Scientist: The surface this nanobody covers is a strand, a neighbouring helix and nearby loops on a phospholipid transport system transporter-binding protein from Nitrosomonadaceae.

The target is: MTEDAAKLVLREGGELSVEGSITINNVVAMVGQGIALFDCDDMVIDLTRVTEVDSSAVSMLLEWQREAGRRNCPVRFANIPLNLRSLVQLYGLSELMHVV

The starting binder is: EVQLVESGGGLVQPGGSLRLSCAASGFTIRKYWTSWVRQAPGKGLEWIGRISNGGSTDYNPSLKSLVTISRDNSKNTLYLQMNSLRAEDTATYYCARATRVIPVDSGEEPLYFDYWGQGTTVTVSS

Predicted complex (target, then binder):
């Protein structure tokens, strides 16, 4: 296992940066932690620094988007890594995602 | 150097009101989530509420009707308005800055505080 611990970073512009891995080993914790950081000012979740994904990462994006809708707190995804974008396309979910 | 300095504490009668201030220096208060936390003598820390960098507030449900958190970005200062004070509100009141880096493996505690003030003491005496 890598030593790249996954983390969430609140940037001063209001973006939430996801950094490190999004895999089955941490995705449940990351979903809950991200939801706790939702702010009802239009939030952008930046995925530039994601280094590793598996198919569970798609579930995280969908769950975050669903919870944002429930709270009426819009969330958009930026800089989705190519391999995660490919998984979204493979599962036919591109129309369900709000991408910036 | 990051500093948080609370002020405005003192002796107040039950039913009274008090406004605490937290002057921030070394950082821009609007760019962080900040909280008020209190500690009654001989007790653990009790979270009161927070204000996000976007200005939204969230409160401890048991205190929500008694407190209001606000922020003056031009003065880099956080405020806690307390009303209808009771003897059980006697405590040292702290302002605290949340980290912006949140390790995922700590998922039960979504916010960690990296800087705290010295505290200001409120005594509610009948």
């Amino acid at each position: 296992m890598t030593e790249d611990a996954a983390k969430l970073v609140l940037r001063e512009g209001g973006e939430l940066s996801v950094e490190g891995s999004i895999t089955i080993n941490n995705v449940v914790a990351m979903v809950g932690q991200g939801i706790a950081l939702f702010d009802c000012d239009d939030m952008v979740i930046d995925l530039t620094r994601v280094t590793e994904v598996d198919s569970s990462a798609v579930s995280m994006l969908l769950e975050w988007q669903r919870e944002a809708g429930r709270r009426n707190c819009p969330v958009r995804f930026a800089n989705i890594p190519l391999n995660l974008r490919s998984l979204v396309q493979l599962y036919g979910l591109s129309e369900l995602m709000h991408v910036v | 150097e990051v500093q948080l300095v609370e002020s405005g504490g003192g002796l107040v009668q039950p039913g009274g009101s008090l406004r605490l201030s937290c002057a921030a220096s070394g950082f821009t208060i609007r760019k962080y989530w900040t909280s008020w936390v209190r500690q009654a003598p001989g007790k653990g820390l009790e979270w009161i509420g927070r204000i996000s960098n976007g200005g939204s507030t969230d409160y401890n449900p048991s205190l929500k009707s008694l407190v209001t958190i606000s922020r003056d970005n031009s003065k880099n200062t956080l405020y806690l308005q307390m009303n209808s004070l009771r003897a059980e509100d006697t405590a040292t009141y702290y302002c605290a800055r949340a980290t912006r880096v949140i390790p995922v493996d700590s998922g039960e505690e979504p916010l960690y505080f990296d800087y705290w003030g010295q505290g200001t003491t409120v005594t509610v005496s009948s």

Numbering is sequential along each chain, with no antibody scheme. How do they meet?

Colleague: The binder's CDR3 loop pairs backbone to backbone with the target: R100, I102 and V104 hydrogen-bond to target L10, L8 and A6. CDR1 reaches target L10, E12 and L37, and CDR2 reaches target D39. All structures and binding effects here are computed and would need experimental confirmation.

Scientist: Does R100F/I102L improve or worsen binding?

Colleague: It worsens predicted binding greatly. Binder R100 has a salt bridge to target E12, and I102 rests against target L8 and L10. Phenylalanine cannot keep that bridge, but the variant has no reliable pose, so the cause is uncertain.

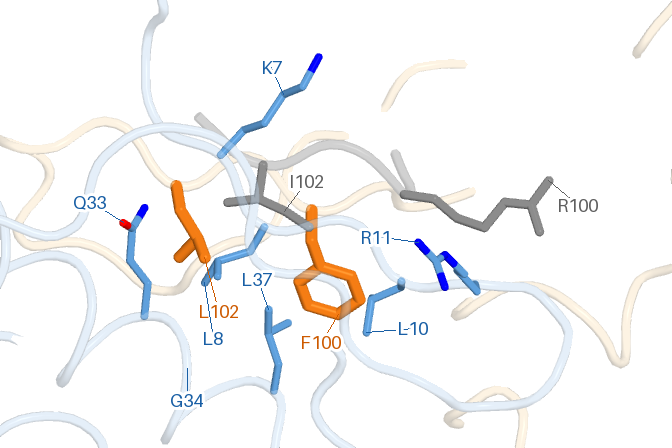
R100F/I102L laid onto the earlier pose, with old side chains gray, new ones orange and target residues, including L8, L10 and L37, blue. In every panel, a dashed line is a polar contact in that particular model; the text counts only contacts that most of the models share.

Scientist: With R30H/T99I, does the binder become less sticky?

Colleague: Yes, it is predicted to be less sticky. Neither original residue touches the target steadily, and the variant cannot be placed with confidence, so contacts don't explain the loss.

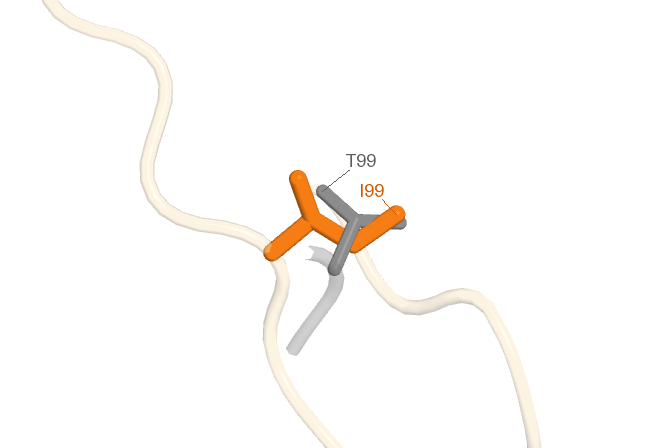
T99I laid onto the earlier pose, with no target residue close enough to draw.

Scientist: How does T99I/P103D compare with the running best in affinity?

Colleague: It far outperforms the starting design in the predictions and becomes the running best. Binder I99 gains contact with target R11, while position 103 trades a backbone hydrogen bond to target Q33 for a salt bridge with target K7. The pose shifts too: binder K31 leaves target E12 for G13, and binder Y32 engages target R11 and E12. Since T99I also appears in the previous variant, its value may depend on its partner.

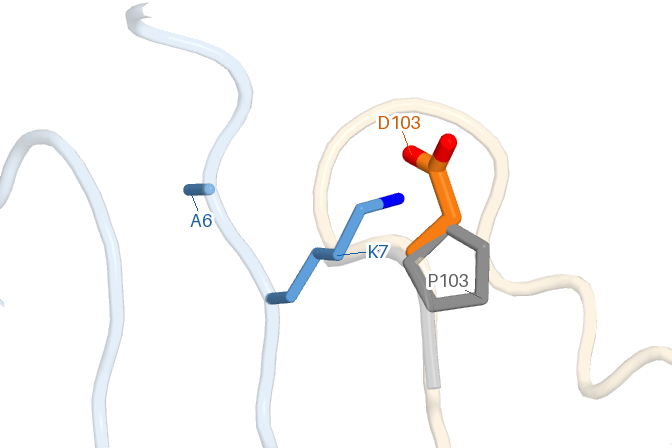
P103D beside target A6 and K7.

Scientist: How does I102L/G107S affect the favourability of binding?

Colleague: Computed favourability drops sharply. In the running best, I102 lies against target Q33 and L37, and binder G107 grazes that same Q33. No dependable pose emerges. Leucine's different branching or the loss of glycine's flexibility could be responsible.

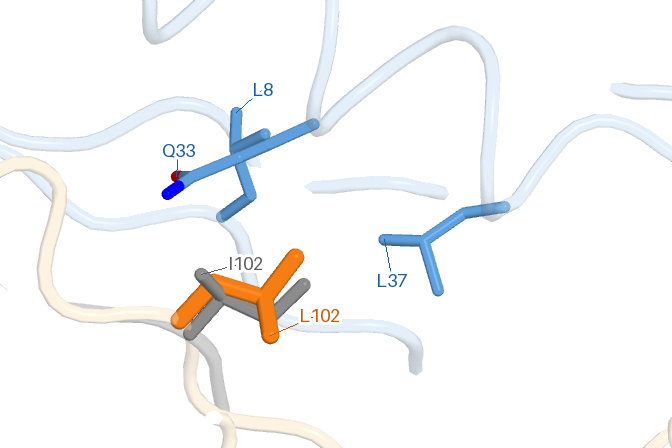
I102L with target L8, Q33 and L37.

Scientist: Characterise the binding outcome of D103I/P110H.

Colleague: Severely impaired binding is predicted. Binder I103 still touches target K7 but cannot form the salt bridge, and binder N53 loses its hydrogen bond to target D39. Position 110 makes no lasting contact either way, though removing proline might loosen the loop.

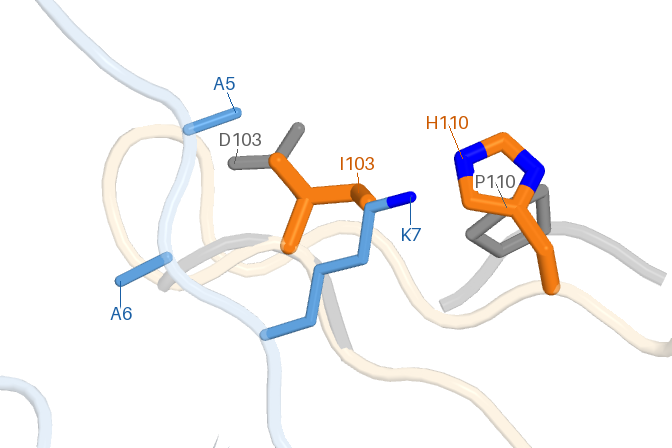
D103I/P110H with target A5, A6 and K7.

Scientist: Would Y32F/W33Y bind any differently from the running best?

Colleague: Essentially no differently, as modelled, so it isn't kept. Binder F32 stays against target R11 and E12 without tyrosine's hydrogen bond to the latter. Binder Y33 keeps target L10 but gives up E12 and G13. Aromatic rings seem sufficient here.

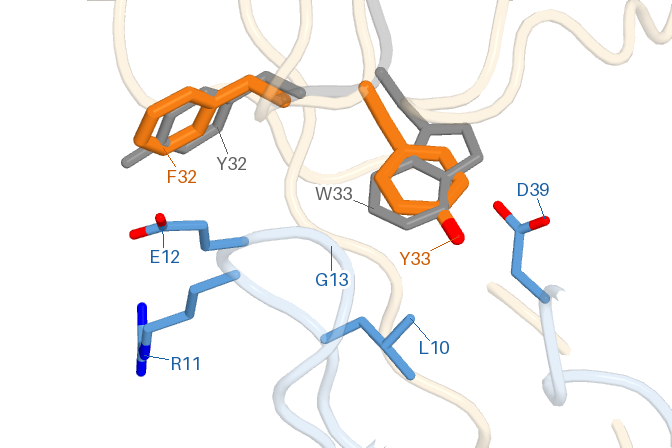
Y32F/W33Y near target L10, R11, E12 and G13.

Scientist: Does I102W/V104Y help or hurt binding?

Colleague: It hurts predicted binding badly, leaving no trustworthy pose. Binder I102 and V104 both pair with the target's backbone, and the valine nestles among target A6, K7, N26 and M30. Large rings may not fit while that pairing holds.

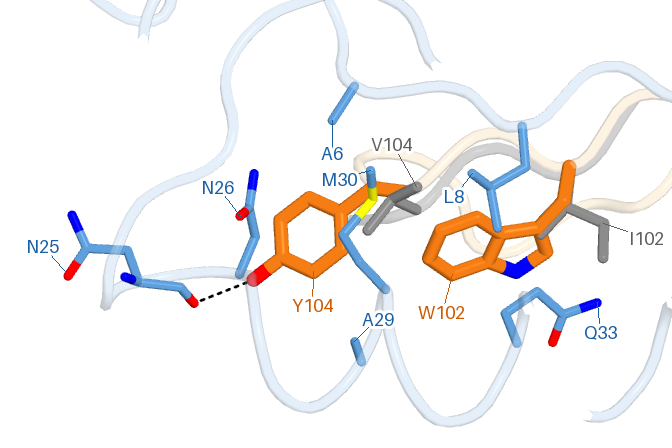
I102W/V104Y among target A6, L8, M30 and Q33.

Scientist: Is the G54R/V104I variant less sticky?

Colleague: No, it is expected to be about equally sticky, and the running best stays. Unlike glycine, binder R54 reaches target D39 and D41, forming salt bridges. Binder I104 keeps the backbone bond to target A6, while binder R100 stops packing against target L10. Extra salt bridges need not pay, perhaps because charged groups must shed water to form them.

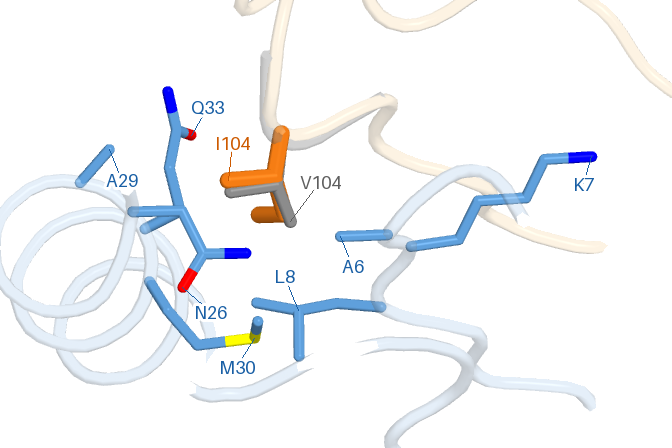
V104I among target A6, K7, L8, A29, M30 and Q33.

Scientist: How does the affinity of Y32L/V101A compare?

Colleague: Its modelled affinity falls far short, and its placement is uncertain. Binder Y32 covers target R11 and E12, and binder V101 lies across target K7 and V9. Shrinking both plausibly removes support along the strand.

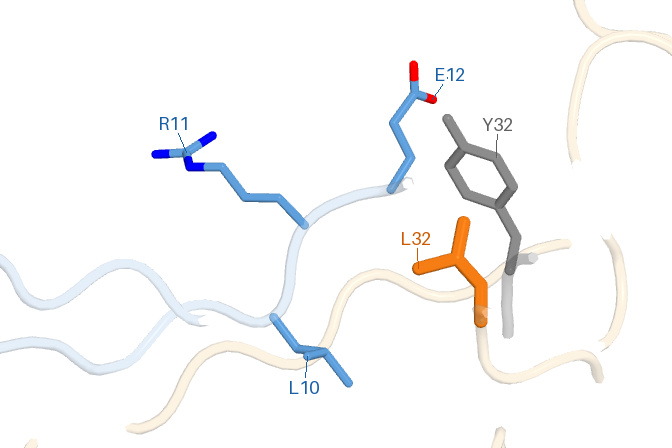
Y32L beside target L10, R11 and E12.

Scientist: What does I99Y/I102Q do to the favourability of binding?

Colleague: It goes down steeply in the predictions. The binder's isoleucines touch target R11, Q33 and L37. Without a credible new pose, I can only suspect added bulk at 99 or a polar amide beside the target's leucine.

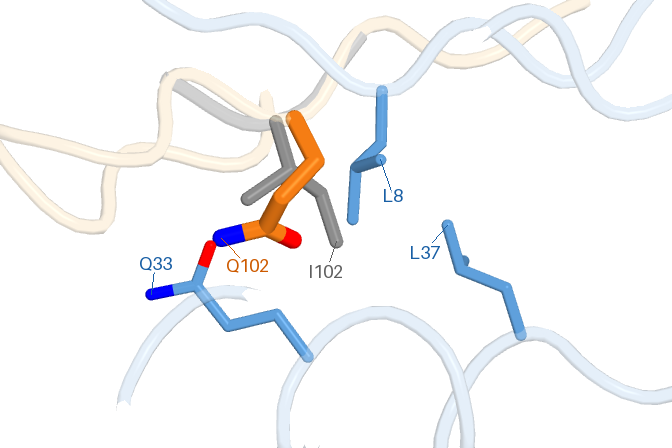
I102Q near target L8, Q33 and L37.

Scientist: How would you characterise W33H/I99D?

Colleague: Predicted binding is heavily impaired. Binder W33 covers target L10, E12 and G13, and binder I99 leans on target R11. Aspartate might seem a natural partner for arginine, but no settled pose supports that. Losing nonpolar surface may matter more.

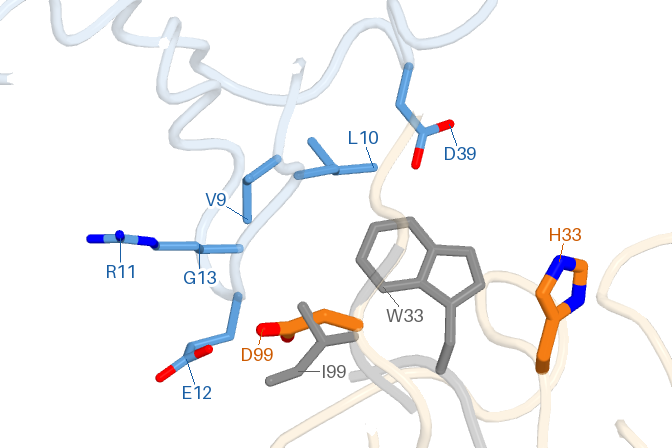
W33H/I99D with target L10, R11, E12 and G13.

Scientist: Would G54Q/D103Y change how strongly it binds?

Colleague: Yes, it is predicted to bind more strongly and becomes the running best. Where glycine has no steady contact, binder Q54 touches target D39 and hydrogen-bonds to D41. Binder Y103 replaces the salt bridge to target K7 with packing, which suits lysine's long carbon chain. A negative charge at 103 thus looks dispensable, though either substitution could supply the gain.

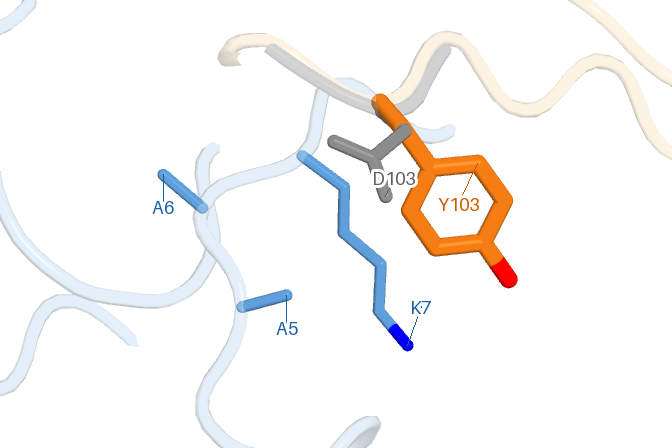
D103Y beside target A5, A6 and K7.

Scientist: On this background, does R100F/I102L improve or worsen binding?

Colleague: It worsens computed binding. Both backbone bonds survive, and binder F100 meets target L10 and L37 as the arginine does. However, binder L102 loses isoleucine's contact with target L37, and binder Q54 swaps its bond to target D41 for one to the F38 backbone. Side-chain shape at 102 may matter.

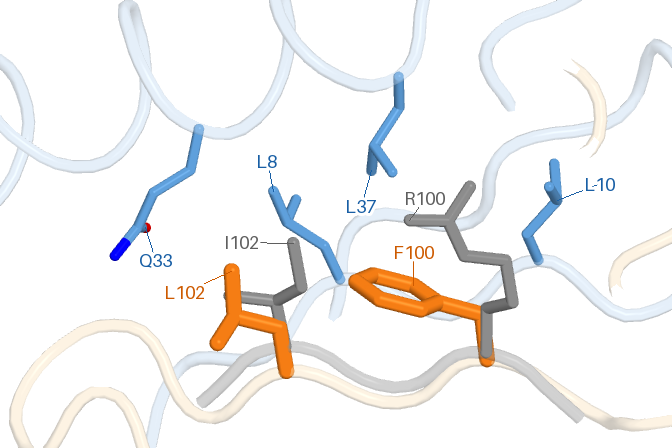
R100F/I102L with target L8, L10, Q33 and L37.

Scientist: Does I99Y/G107T make the binder less sticky?

Colleague: Yes, much less, by prediction. Binder Y99 still meets target R11, while T107 lacks glycine's faint touch on target Q33. Binder W33 also loses target E12 and G13, and binder Q54 its bond to target D41. The larger residues may nudge neighbouring loops.

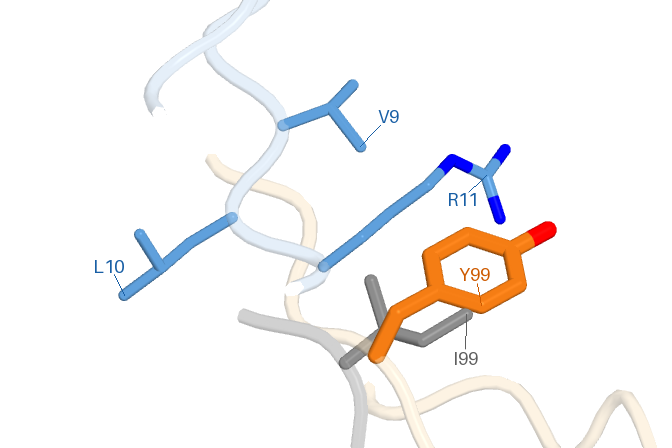
I99Y beside target V9, L10 and R11.

Scientist: How does Y32V/N53G measure up in affinity?

Colleague: Its expected affinity falls short of the running best. Binder V32 touches target E12 but loses the hydrogen bond and the contact with target R11, which binder I99 also leaves. Position 53 moves from target G13 to a backbone bond with D39. Several new polar contacts apparently fail to offset the lost packing.

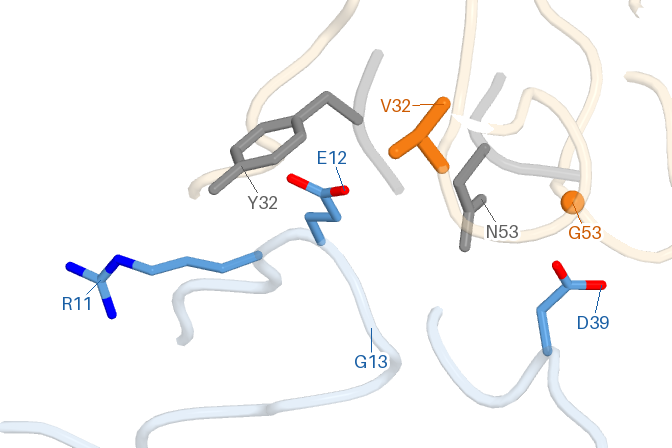
Y32V/N53G near target R11, E12, G13 and D39.

Scientist: How is the favourability of binding affected by Q54K/Y103E?

Colleague: It is computed to fall a long way. The charges look complementary to the target, yet binder K54 only brushes target D39 and loses the bond to D41. Binder E103 leaves target K7, merely skimming A6 and Q33. Established contacts go, and neither residue forms a salt bridge.

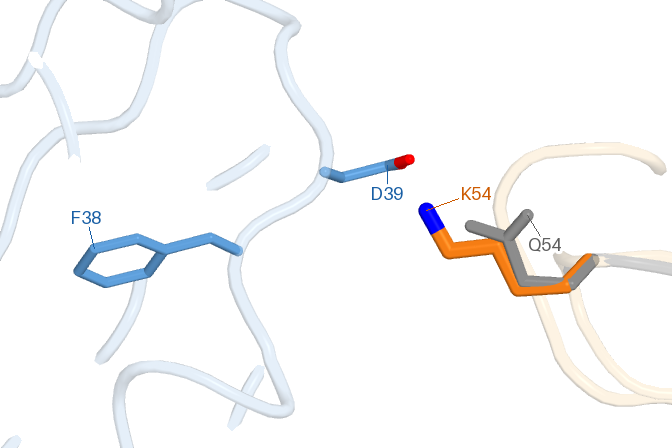
Q54K near target F38 and D39, with the old binder laid onto the new pose.

Scientist: Describe the binding outcome of W33F/R100F.

Colleague: Predicted binding improves, making this the running best. Binder F33 keeps target L10 and exchanges E12 and G13 for L37. Binder F100 retains the backbone bond and touches the same two leucines, a good chemical match for nonpolar rings. Binder R30 and K31 gain salt bridges to target D41 and D39, although binder Y32 loses packing. Neither substitution can be credited alone, but F100 is evidently tolerated here, which casts suspicion on I102L in the earlier pairings.

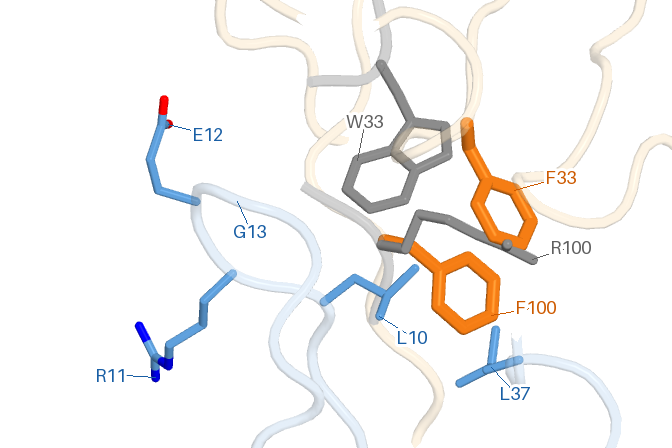
W33F/R100F with target L10, E12, G13 and L37.

Scientist: Would R97Y/F100L bind any differently?

Colleague: Yes, far more weakly, as modelled. Binder Y97 loses arginine's salt bridge to target E12. Binder L100 keeps its backbone bond but no longer packs against target L10 and L37. Either loss could account for the drop.

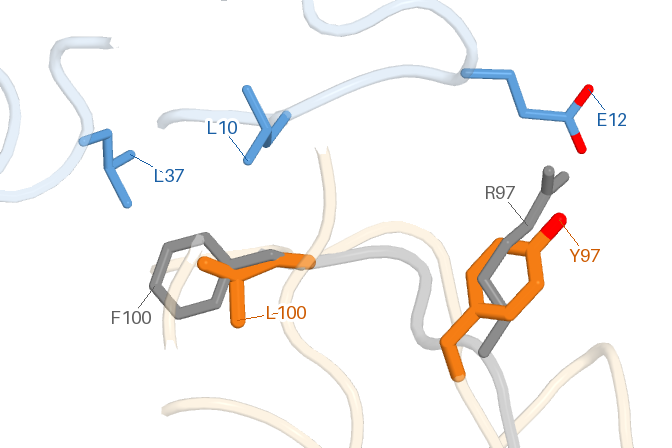
R97Y/F100L near target L10, E12 and L37.

Scientist: Which design is best overall?

Colleague: The one carrying W33F/G54Q/T99I/R100F/P103Y. It is predicted to bind far better than the start, with a confidently modelled interface.

Its sequence is: EVQLVESGGGLVQPGGSLRLSCAASGFTIRKYFTSWVRQAPGKGLEWIGRISNQGSTDYNPSLKSLVTISRDNSKNTLYLQMNSLRAEDTATYYCARAIFVIYVDSGEEPLYFDYWGQGTTVTVSS

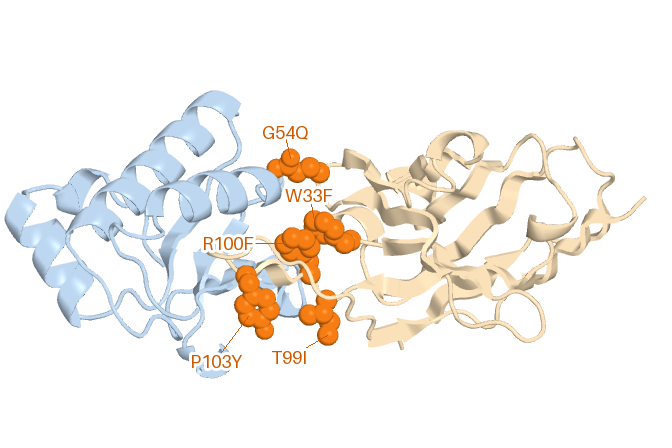
The whole final complex, with the target pale blue, the binder pale orange and side chains that differ from the start as orange spheres.

Scientist: So what does this target want from a binder?

Colleague: The predictions favour a CDR3 whose backbone at 100, 102 and 104 pairs with target L10, L8 and A6, supported by nonpolar side chains. That means isoleucine at binder 99 and 102, valine at 101, and valine or isoleucine at 104. They also favour binder phenylalanines at 33 and 100 over target L10 and L37, an aromatic ring at binder 32, and binder Y103 against target K7. Around that core, binder Q54 supplies hydrogen bonds, while R30, K31 and R97 meet target D41, D39 and E12.

The predictions argue against replacing binder I102, putting tyrosine at 97, 99 or 104, shrinking 32 or 101 substantially, and adding charges merely because opposite ones lie nearby. Every variant changes two positions, so each single-residue preference remains an inference.